User: What chemical problem does a binder face on this bacterial B box-type domain-containing protein?

Model: The site mixes hydrophobic side chains and exposed backbone with charged residues and glycine-rich loops. A helical minibinder has to cover the nonpolar surface while finding partners for the polar groups it shields from water. All structures and effects on binding here come from computation, not from experiment.

User: These are the sequences.

Target: MIVTDNAGICQVCKKKQSVVLCDGCEMALCEDCRIFDIWSSGCGHGVARAFCPVCFDDIDINPFSGKID

Starting binder, 94 residues: HHHLRNLMRYRRAERILARMRRRMERDGRYSLRLVRELERIIRAVVAGTSSKHAKAEADAYVEMFRRSAKEGSRSRFRRIADALRGFLRRLLGL

This is the structural model for those sequences.
């Protein structure tokens, strides 16, 4: 997860200050538009990821999309 | 002593996670009250740091546990719980 305070206004809503970059496409995201997921290999610690809505749902970008379970 | 207090905080979080796991296994869900109890511990641990990244990670775990509380998968719950354990151990020096 890439935390930022200098990437400008959220590129999804265009209203609020961004707080992270999308781990899929690197667009700037505010706290309302970012979507979290955990990437895990199943044998260790998970890594928190932040996605825009499009990247979150794209299984080629996010293999842990909630659609699979 | 600081190490003892940190161990007690971690053990309290583990007890809450165990209750959440048992409800998930039995009912496929658990109450948001358990998430609020866990959040209190997470926020207390993060309050001892000034890390912007740690705060963002804490937000992620709390939000994902809230999503999981209704009809989350057992595998997704396990992944979130395992990630939280590693996070807390790192911050508490365990």
């Amino acid at each position: 997860m890439i935390v930022t305070d200098n990437a400008g206004i959220c590129q999804v809503c265009k209203k609020k200050q961004s707080v992270v970059l999308c781990d899929g496409c690197e667009m700037a995201l505010c706290e309302d538009c970012r979507i979290f997921d955990i990437w895990s290999s199943g044998c260790g610690h998970g890594v928190a990821r932040a996605f825009c809505p499009v990247c979150f749902d794209d299984i080629d970008i996010n293999p842990f999309s909630g659609k699979i379970d | 002593h600081h190490h003892l207090r940190n161990l007690m905080r971690y053990r309290r979080a583990e007890r809450i996670l165990a209750r959440m796991r048992r409800r998930m296994e039995r009912d496929g869900r658990y109450s948001l009250r358990l998430v609020r109890e866990l959040e209190r511990i997470i926020r207390a641990v993060v309050a001892g740091t000034s890390s912007k990244h740690a705060k963002a990670e804490a937000d992620a775990y709390v939000e994902m546990f809230r999503r999981s509380a209704k009809e989350g998968s057992r595998s997704r719950f396990r992944r979130i719980a395992d990630a939280l354990r590693g996070f807390l151990r790192r911050l508490l020096g365990l």

With this binder as the parent sequence, what does Gly86Leu do in helix 4?

Model: Predicted binding is essentially unchanged. Gly86 has no lasting contact, whereas leucine rests against target His45. Meanwhile binder Tyr61 loses touch with target Ile38, so the gain and loss may cancel. The parent keeps glycine.

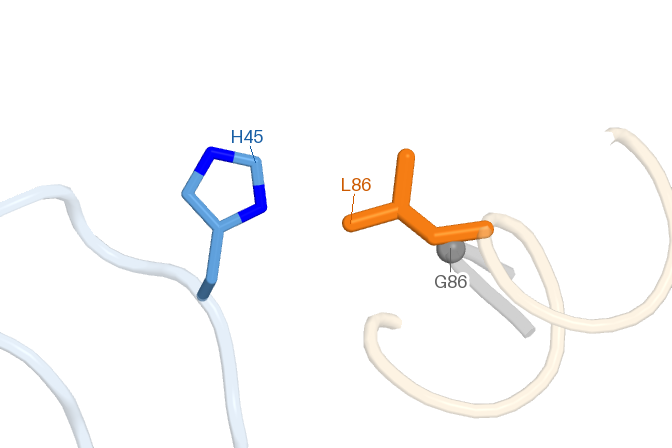
Gly86Leu beside target His45, with the old side chain gray, the new one orange and target residues blue. In every panel, a dashed line is a polar contact in that particular model; the discussion ignores those that don't recur across predictions.

User: What about Lys52Arg together with Ala56Met, in helix 3?

Model: This mutant comes out far ahead in the prediction and becomes the parent sequence. Lys52 lies against target Val3 and forms a salt bridge with target Asp5; arginine keeps that bridge and leans on Asp5. Ala56 only grazes target Met1 and Val3, while methionine nestles against both and reaches target Val19 and Phe36. A long, flexible side chain plausibly fills hydrophobic space that alanine leaves open, though the two substitutions share the credit.

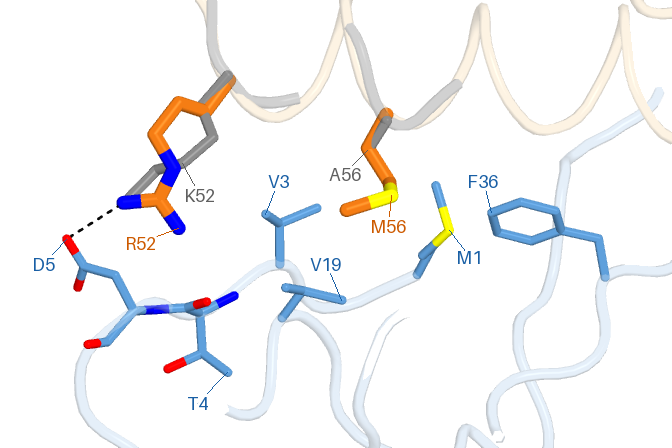
Lys52Arg and Ala56Met with target Met1, Val3, Thr4, Asp5, Val19 and Phe36.

User: How does Lys70Glu, in the same helix, fare?

Model: Predicted binding is weaker, so Lys70 stays. Neither side chain holds a contact with the target, leaving no direct explanation. Reversing the charge might be unfavorable at a distance, given the target's acidic residues.

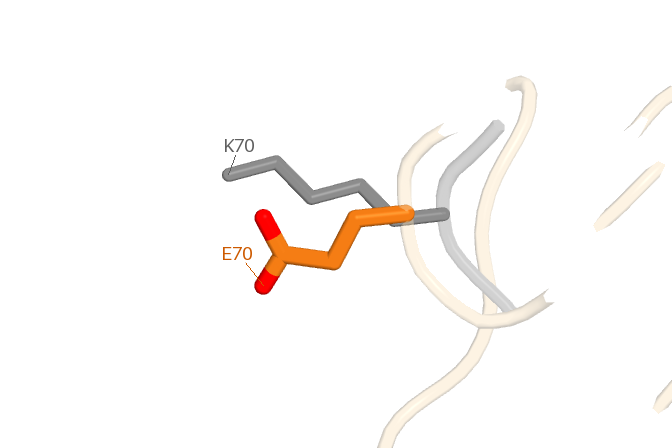
Lys70Glu, with no target residue near enough to draw.

User: And Asp59Tyr, also in helix 3?

Model: It falls behind in the prediction and is dropped. Asp59 brushes target Phe36, and the much larger tyrosine still only skims Phe36 and target Arg34. Binder Met56 gains contact with target Val20, to no net benefit. Perhaps the ring buries too little to repay the loss of a negative charge near Arg34.

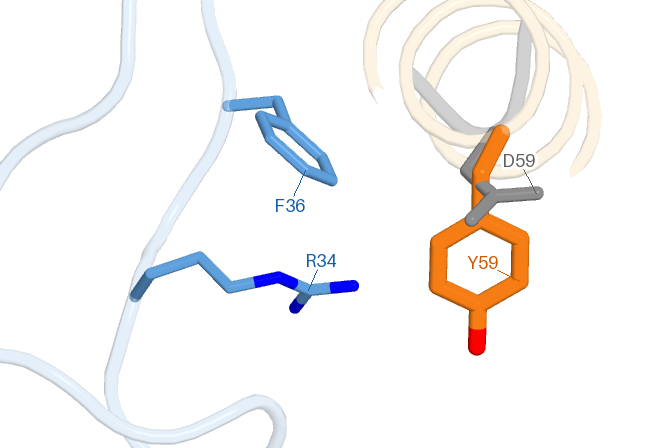
Asp59Tyr near target Arg34 and Phe36.

User: What happens with Glu57Tyr in helix 3 plus Ser73Glu in the following loop?

Model: Predicted binding is much weaker, and neither is kept. Tyrosine settles against target Met1 and Ala48, which Glu57 only brushes. Ser73 hydrogen-bonds to target Asp69, whereas glutamate merely skirts Asp69 and target Gly66. Binder Arg79 and Ile80 gain contact with target Ile38 as binder Tyr61 loses it. Putting an acid beside another acid is a plausible cost, but the tyrosine could also be responsible.

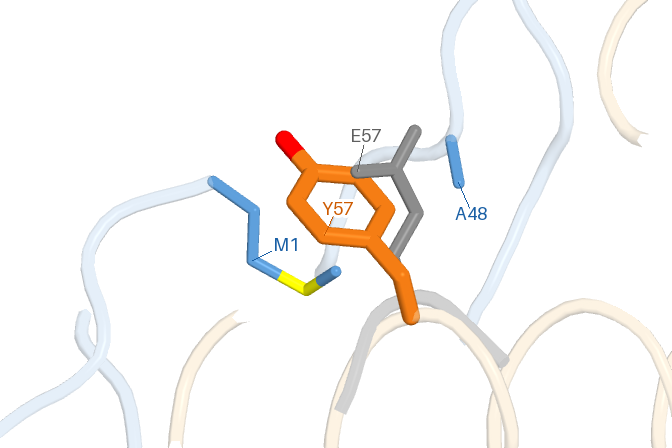
Glu57Tyr with target Met1 and Ala48.

User: Suppose the substitution there is Glu57Pro, alone.

Model: That mutant trails the parent in the prediction, so glutamate remains. Both residues sit lightly on target Met1 and Ala48. Binder Tyr61 gains packing and a backbone hydrogen bond at Ala48, but binder Arg52 loses its bridge to target Asp5, and binder His53 loses its hold on target Val3 and the Met1 backbone. Proline lacks the amide hydrogen a helix needs, so it may distort this stretch.

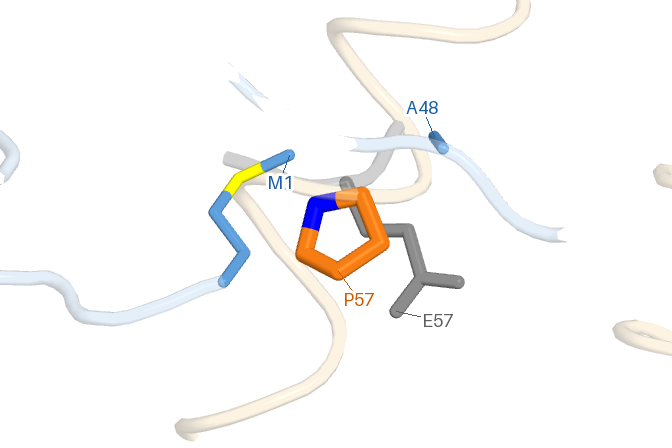
Glu57Pro with target Met1 and Ala48.

User: What does Ser68Thr do, further along helix 3?

Model: Predicted binding is stronger, and this becomes the parent sequence. Neither serine nor threonine maintains contact with the target. Elsewhere, binder Met56 reaches target Val20 and binder Asp82 meets target Gly42. The extra methyl group may adjust how the helices sit, although the contacts do not show how.

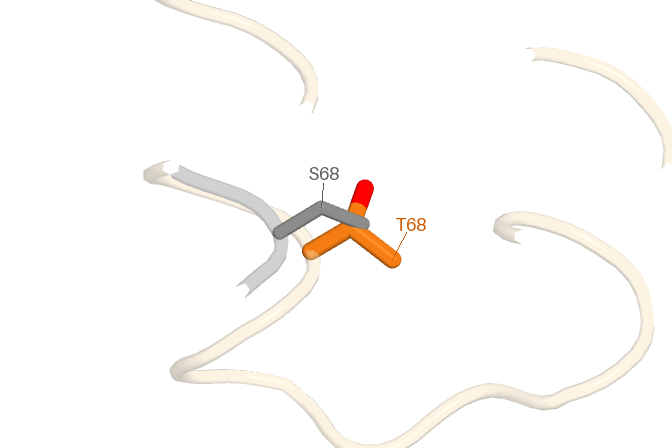
Ser68Thr, with no target residue close enough to show.

User: And the same exchange in helix 4, Ser75Thr?

Model: The prediction puts it level with the parent, which keeps serine. Ser75 grazes target Asp69, and threonine gives up that slight contact, while binder Arg79 gains a hydrogen bond to the backbone of target Ile38. These small shifts seem to matter little overall.

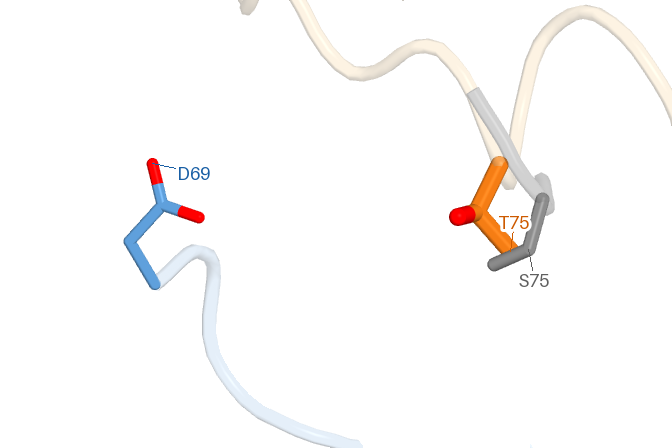
Ser75Thr near target Asp69.

User: How does Glu63Arg in helix 3 compare?

Model: It comes out far behind in the prediction and is discarded. Glu63 forms a salt bridge with target Arg34 and lies against target Phe36. Arginine still covers the ring, but brings positive charge close to Arg34. Binder Asp59 takes up the bridge and leaves Phe36, among other rearrangements. Turning attraction into repulsion is the likely cost.

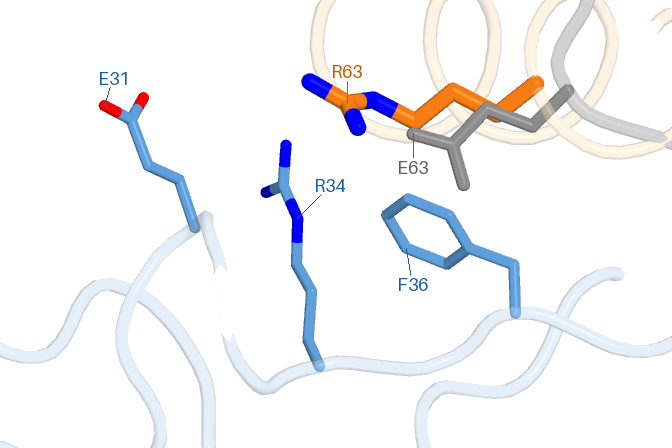
Glu63Arg with target Glu31, Arg34 and Phe36.

User: What about Arg78Asn in helix 4?

Model: Predicted binding holds about steady, and the parent is unchanged. Neither residue engages the target consistently. Binder Arg76 gains contact with target Asp69, and binder Asp82 loses target Gly42. This particular positive charge appears dispensable.

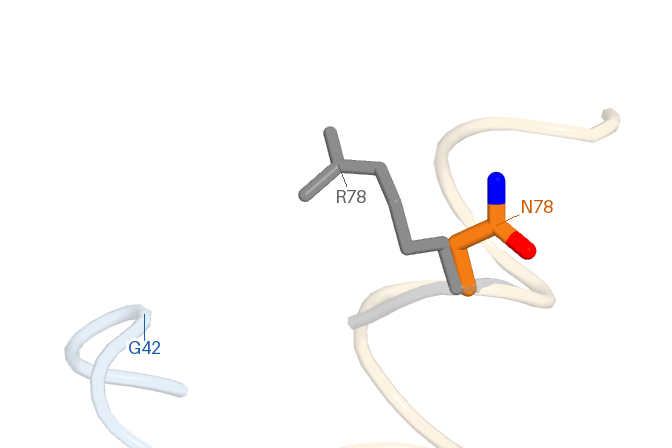
Arg78Asn near target Gly42.

User: What comes of pairing Met56Ile with Arg67Glu in helix 3?

Model: The pair roughly ties with the parent in the prediction and is not carried forward. Isoleucine keeps target Met1 and Val3 but misses target Val19, Val20 and Phe36, all of which methionine reaches. Glutamate abandons Arg67's hydrogen bond to the Phe36 backbone.

The binder also sits differently. Its Arg52 loses the bridge to target Asp5, while its Glu57, Tyr61 and Met64 find target Met1, Ala48 and Phe36, respectively. That resettling may offset the losses, so neither Met56 nor Arg67 can be called indispensable.

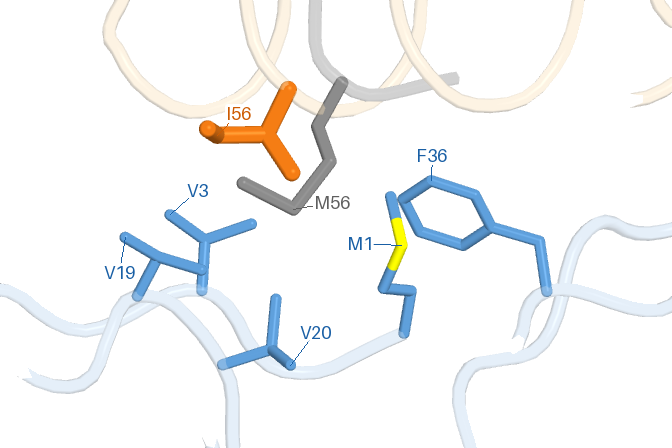
Met56Ile with target Met1, Val3, Val19, Val20 and Phe36.

User: And Glu63Pro combined with Asp82Asn in helix 4?

Model: Much weaker binding is predicted, so both are dropped. Proline retains Glu63's contact with target Phe36 but cannot bridge to target Arg34. Asn82 just brushes target Gly44, whereas Asp82 rests on target Gly42. Despite some gains elsewhere, binder Arg52 lets go of target Val3 and Asp5, and binder His53 of the target Met1 backbone. A lost charge pair and a strained helix could explain this, though Asn82's share is unknown.

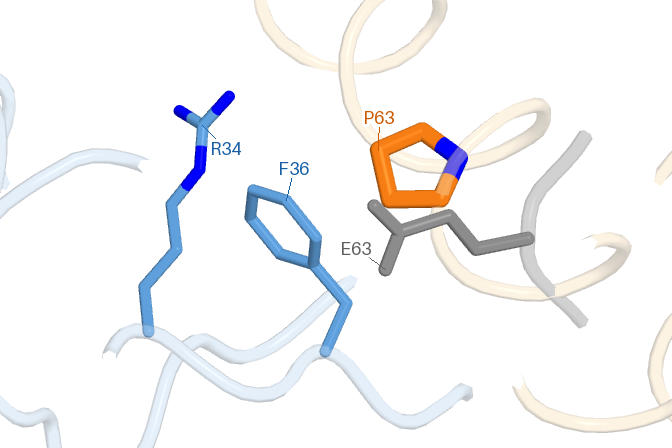
Glu63Pro with target Arg34 and Phe36.

User: What does Glu63Gln do by itself?

Model: It ranks behind the parent in the prediction, and Glu63 stays. Glutamine keeps the contact with target Phe36 and hydrogen-bonds to its backbone, but loses the salt bridge to target Arg34. Binder Asp59 again takes over that bridge, and binder Arg76 pairs with target Asp37, without making up the difference. Since glutamine is nearly glutamate's shape, charge seems to be what counts: neutral costs something, and positive costs more.

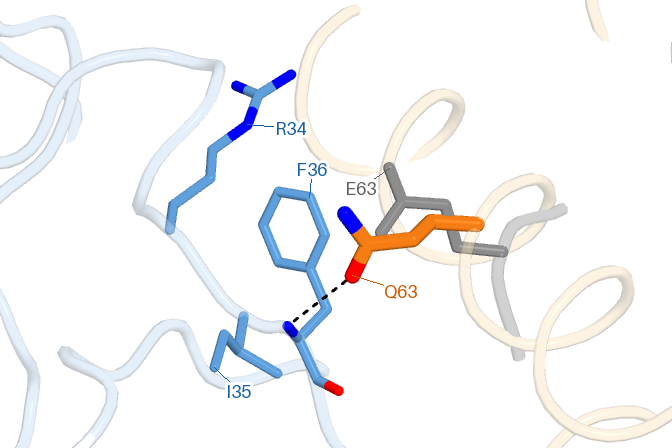
Glu63Gln with target Arg34, Ile35 and Phe36.

User: How about Asp82Val alone?

Model: Predicted binding weakens, so aspartate is retained. Valine trades Asp82's contact with target Gly42 for a glancing one with target Gly44. Binder Met56 loses target Val20, although binder Arg76 gains bonds to target Asp37 and the target Phe64 backbone. The contacts give no clear cause, particularly as Arg78Asn loses the Gly42 contact without a predicted penalty.

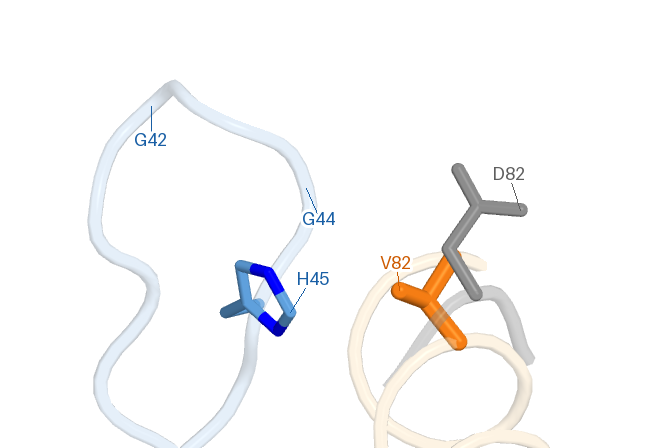
Asp82Val near target Gly42, Gly44 and His45.

User: What is the effect of Met64Val in helix 3?

Model: The mutant comes out ahead in the prediction and becomes the parent sequence. Valine touches target Asp37 and Ile38, just as methionine does. Around it, binder Glu63 gains a hydrogen bond to the target Phe36 backbone, and binder Arg67 and Arg76 form salt bridges with Asp37, while binder Asp82 leaves target Gly42. The shorter side chain may give these polar neighbors room to close on the target strand.

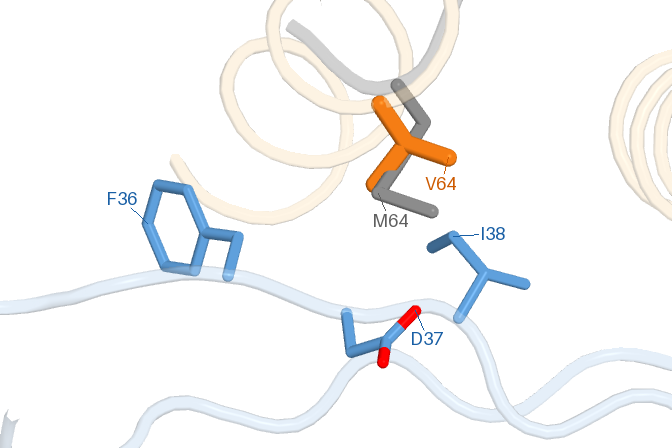
Met64Val with target Phe36, Asp37 and Ile38.

User: And Glu57Ile?

Model: The prediction shows no real difference, so the parent keeps Glu57. Both side chains lie against target Ala48. That contact apparently needs only some hydrocarbon, which the stem of glutamate already supplies.

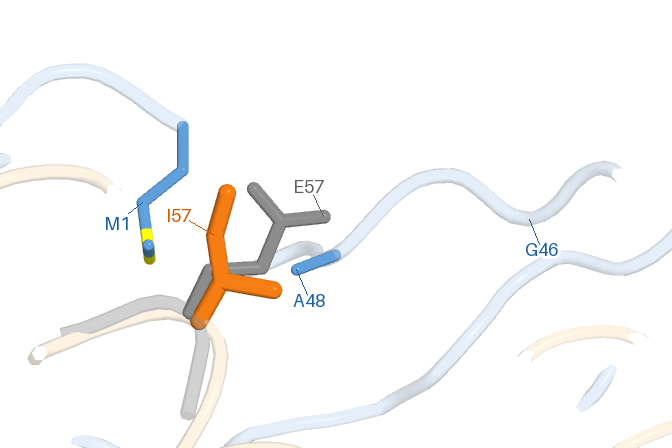
Glu57Ile with target Met1, Gly46 and Ala48.

User: What about Arg52Ser with Arg67Ile?

Model: Predicted binding is weaker, and both arginines stay. Arg52 covers target Val3 and bridges to target Asp5, while serine scarcely reaches Val3. Arg67 bonds to the target Phe36 backbone, pairs with target Asp37 and touches target Phe56; isoleucine does none of this. Binder Met56, Glu57 and Glu63 also lose interactions. Removing partners for the target's acids probably hurts, but the cost cannot be divided between the substitutions.

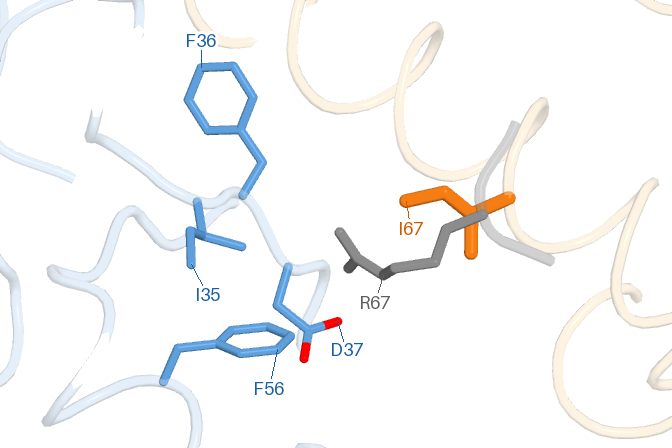
Arg67Ile with target Ile35, Phe36, Asp37 and Phe56.

User: How does Ala83Leu in helix 4 fare?

Model: It finishes behind in the prediction and is not kept. Ala83 lightly touches target Ile38, Ser40 and the loop from Gly44 to Gly46. Leucine presses against target His45 and Gly46, but binder Arg79 loses its backbone hydrogen bond to Ser40. The added bulk may prop the helix away from the loop.

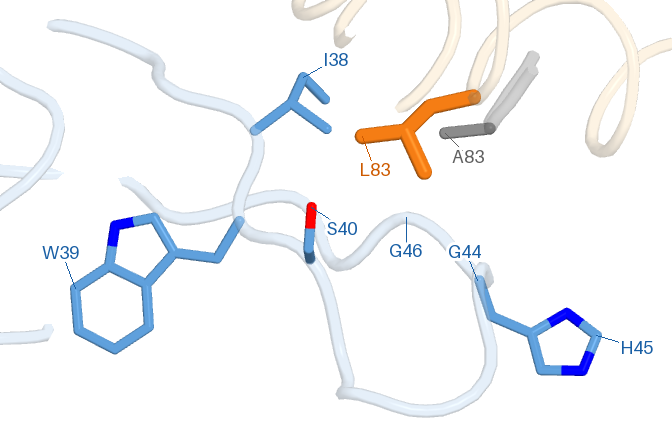
Ala83Leu with target Ile38, Trp39, Ser40, Gly44, His45 and Gly46.

User: Which design is best overall?

Model: The one carrying Lys52Arg, Ala56Met, Met64Val and Ser68Thr. It comes out far ahead of the start in the prediction, and its interface is modelled with confidence.

Final binder: HHHLRNLMRYRRAERILARMRRRMERDGRYSLRLVRELERIIRAVVAGTSSRHAKMEADAYVEVFRRTAKEGSRSRFRRIADALRGFLRRLLGL

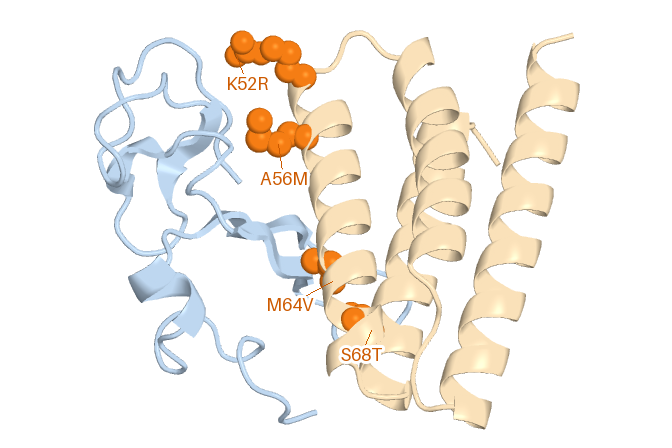
The whole final complex, with the target pale blue, the binder pale orange and side chains that differ from the start as orange spheres.

User: So what does this target want from a binder?

Model: The predictions favor a hydrophobic center bordered by matched charges. On helix 3, binder Met56 spans target Met1, Val3, Val19, Val20 and Phe36, with binder His53 and Ala60 alongside. Binder Tyr61, Val64 and, from helix 4, Ile80 surround target Ile38, and compact valine is preferred to methionine at position 64. Threonine is favored at binder position 68, apparently indirectly.

The clearest charge preference is for binder Glu63 opposite target Arg34. The modelled interface also pairs binder Arg52 with target Asp5, binder Arg67 and Arg76 with target Asp37, and binder Arg79 with target Asp69, though their individual worth is not established.

On the binder, the predictions argue against a neutral or positive residue at 63, proline within helix 3, glutamate at 70, tyrosine at 59, valine at 82 and leucine in place of the small Ala83. They favor added bulk where it appears to fill hydrophobic space without displacing neighboring polar bonds.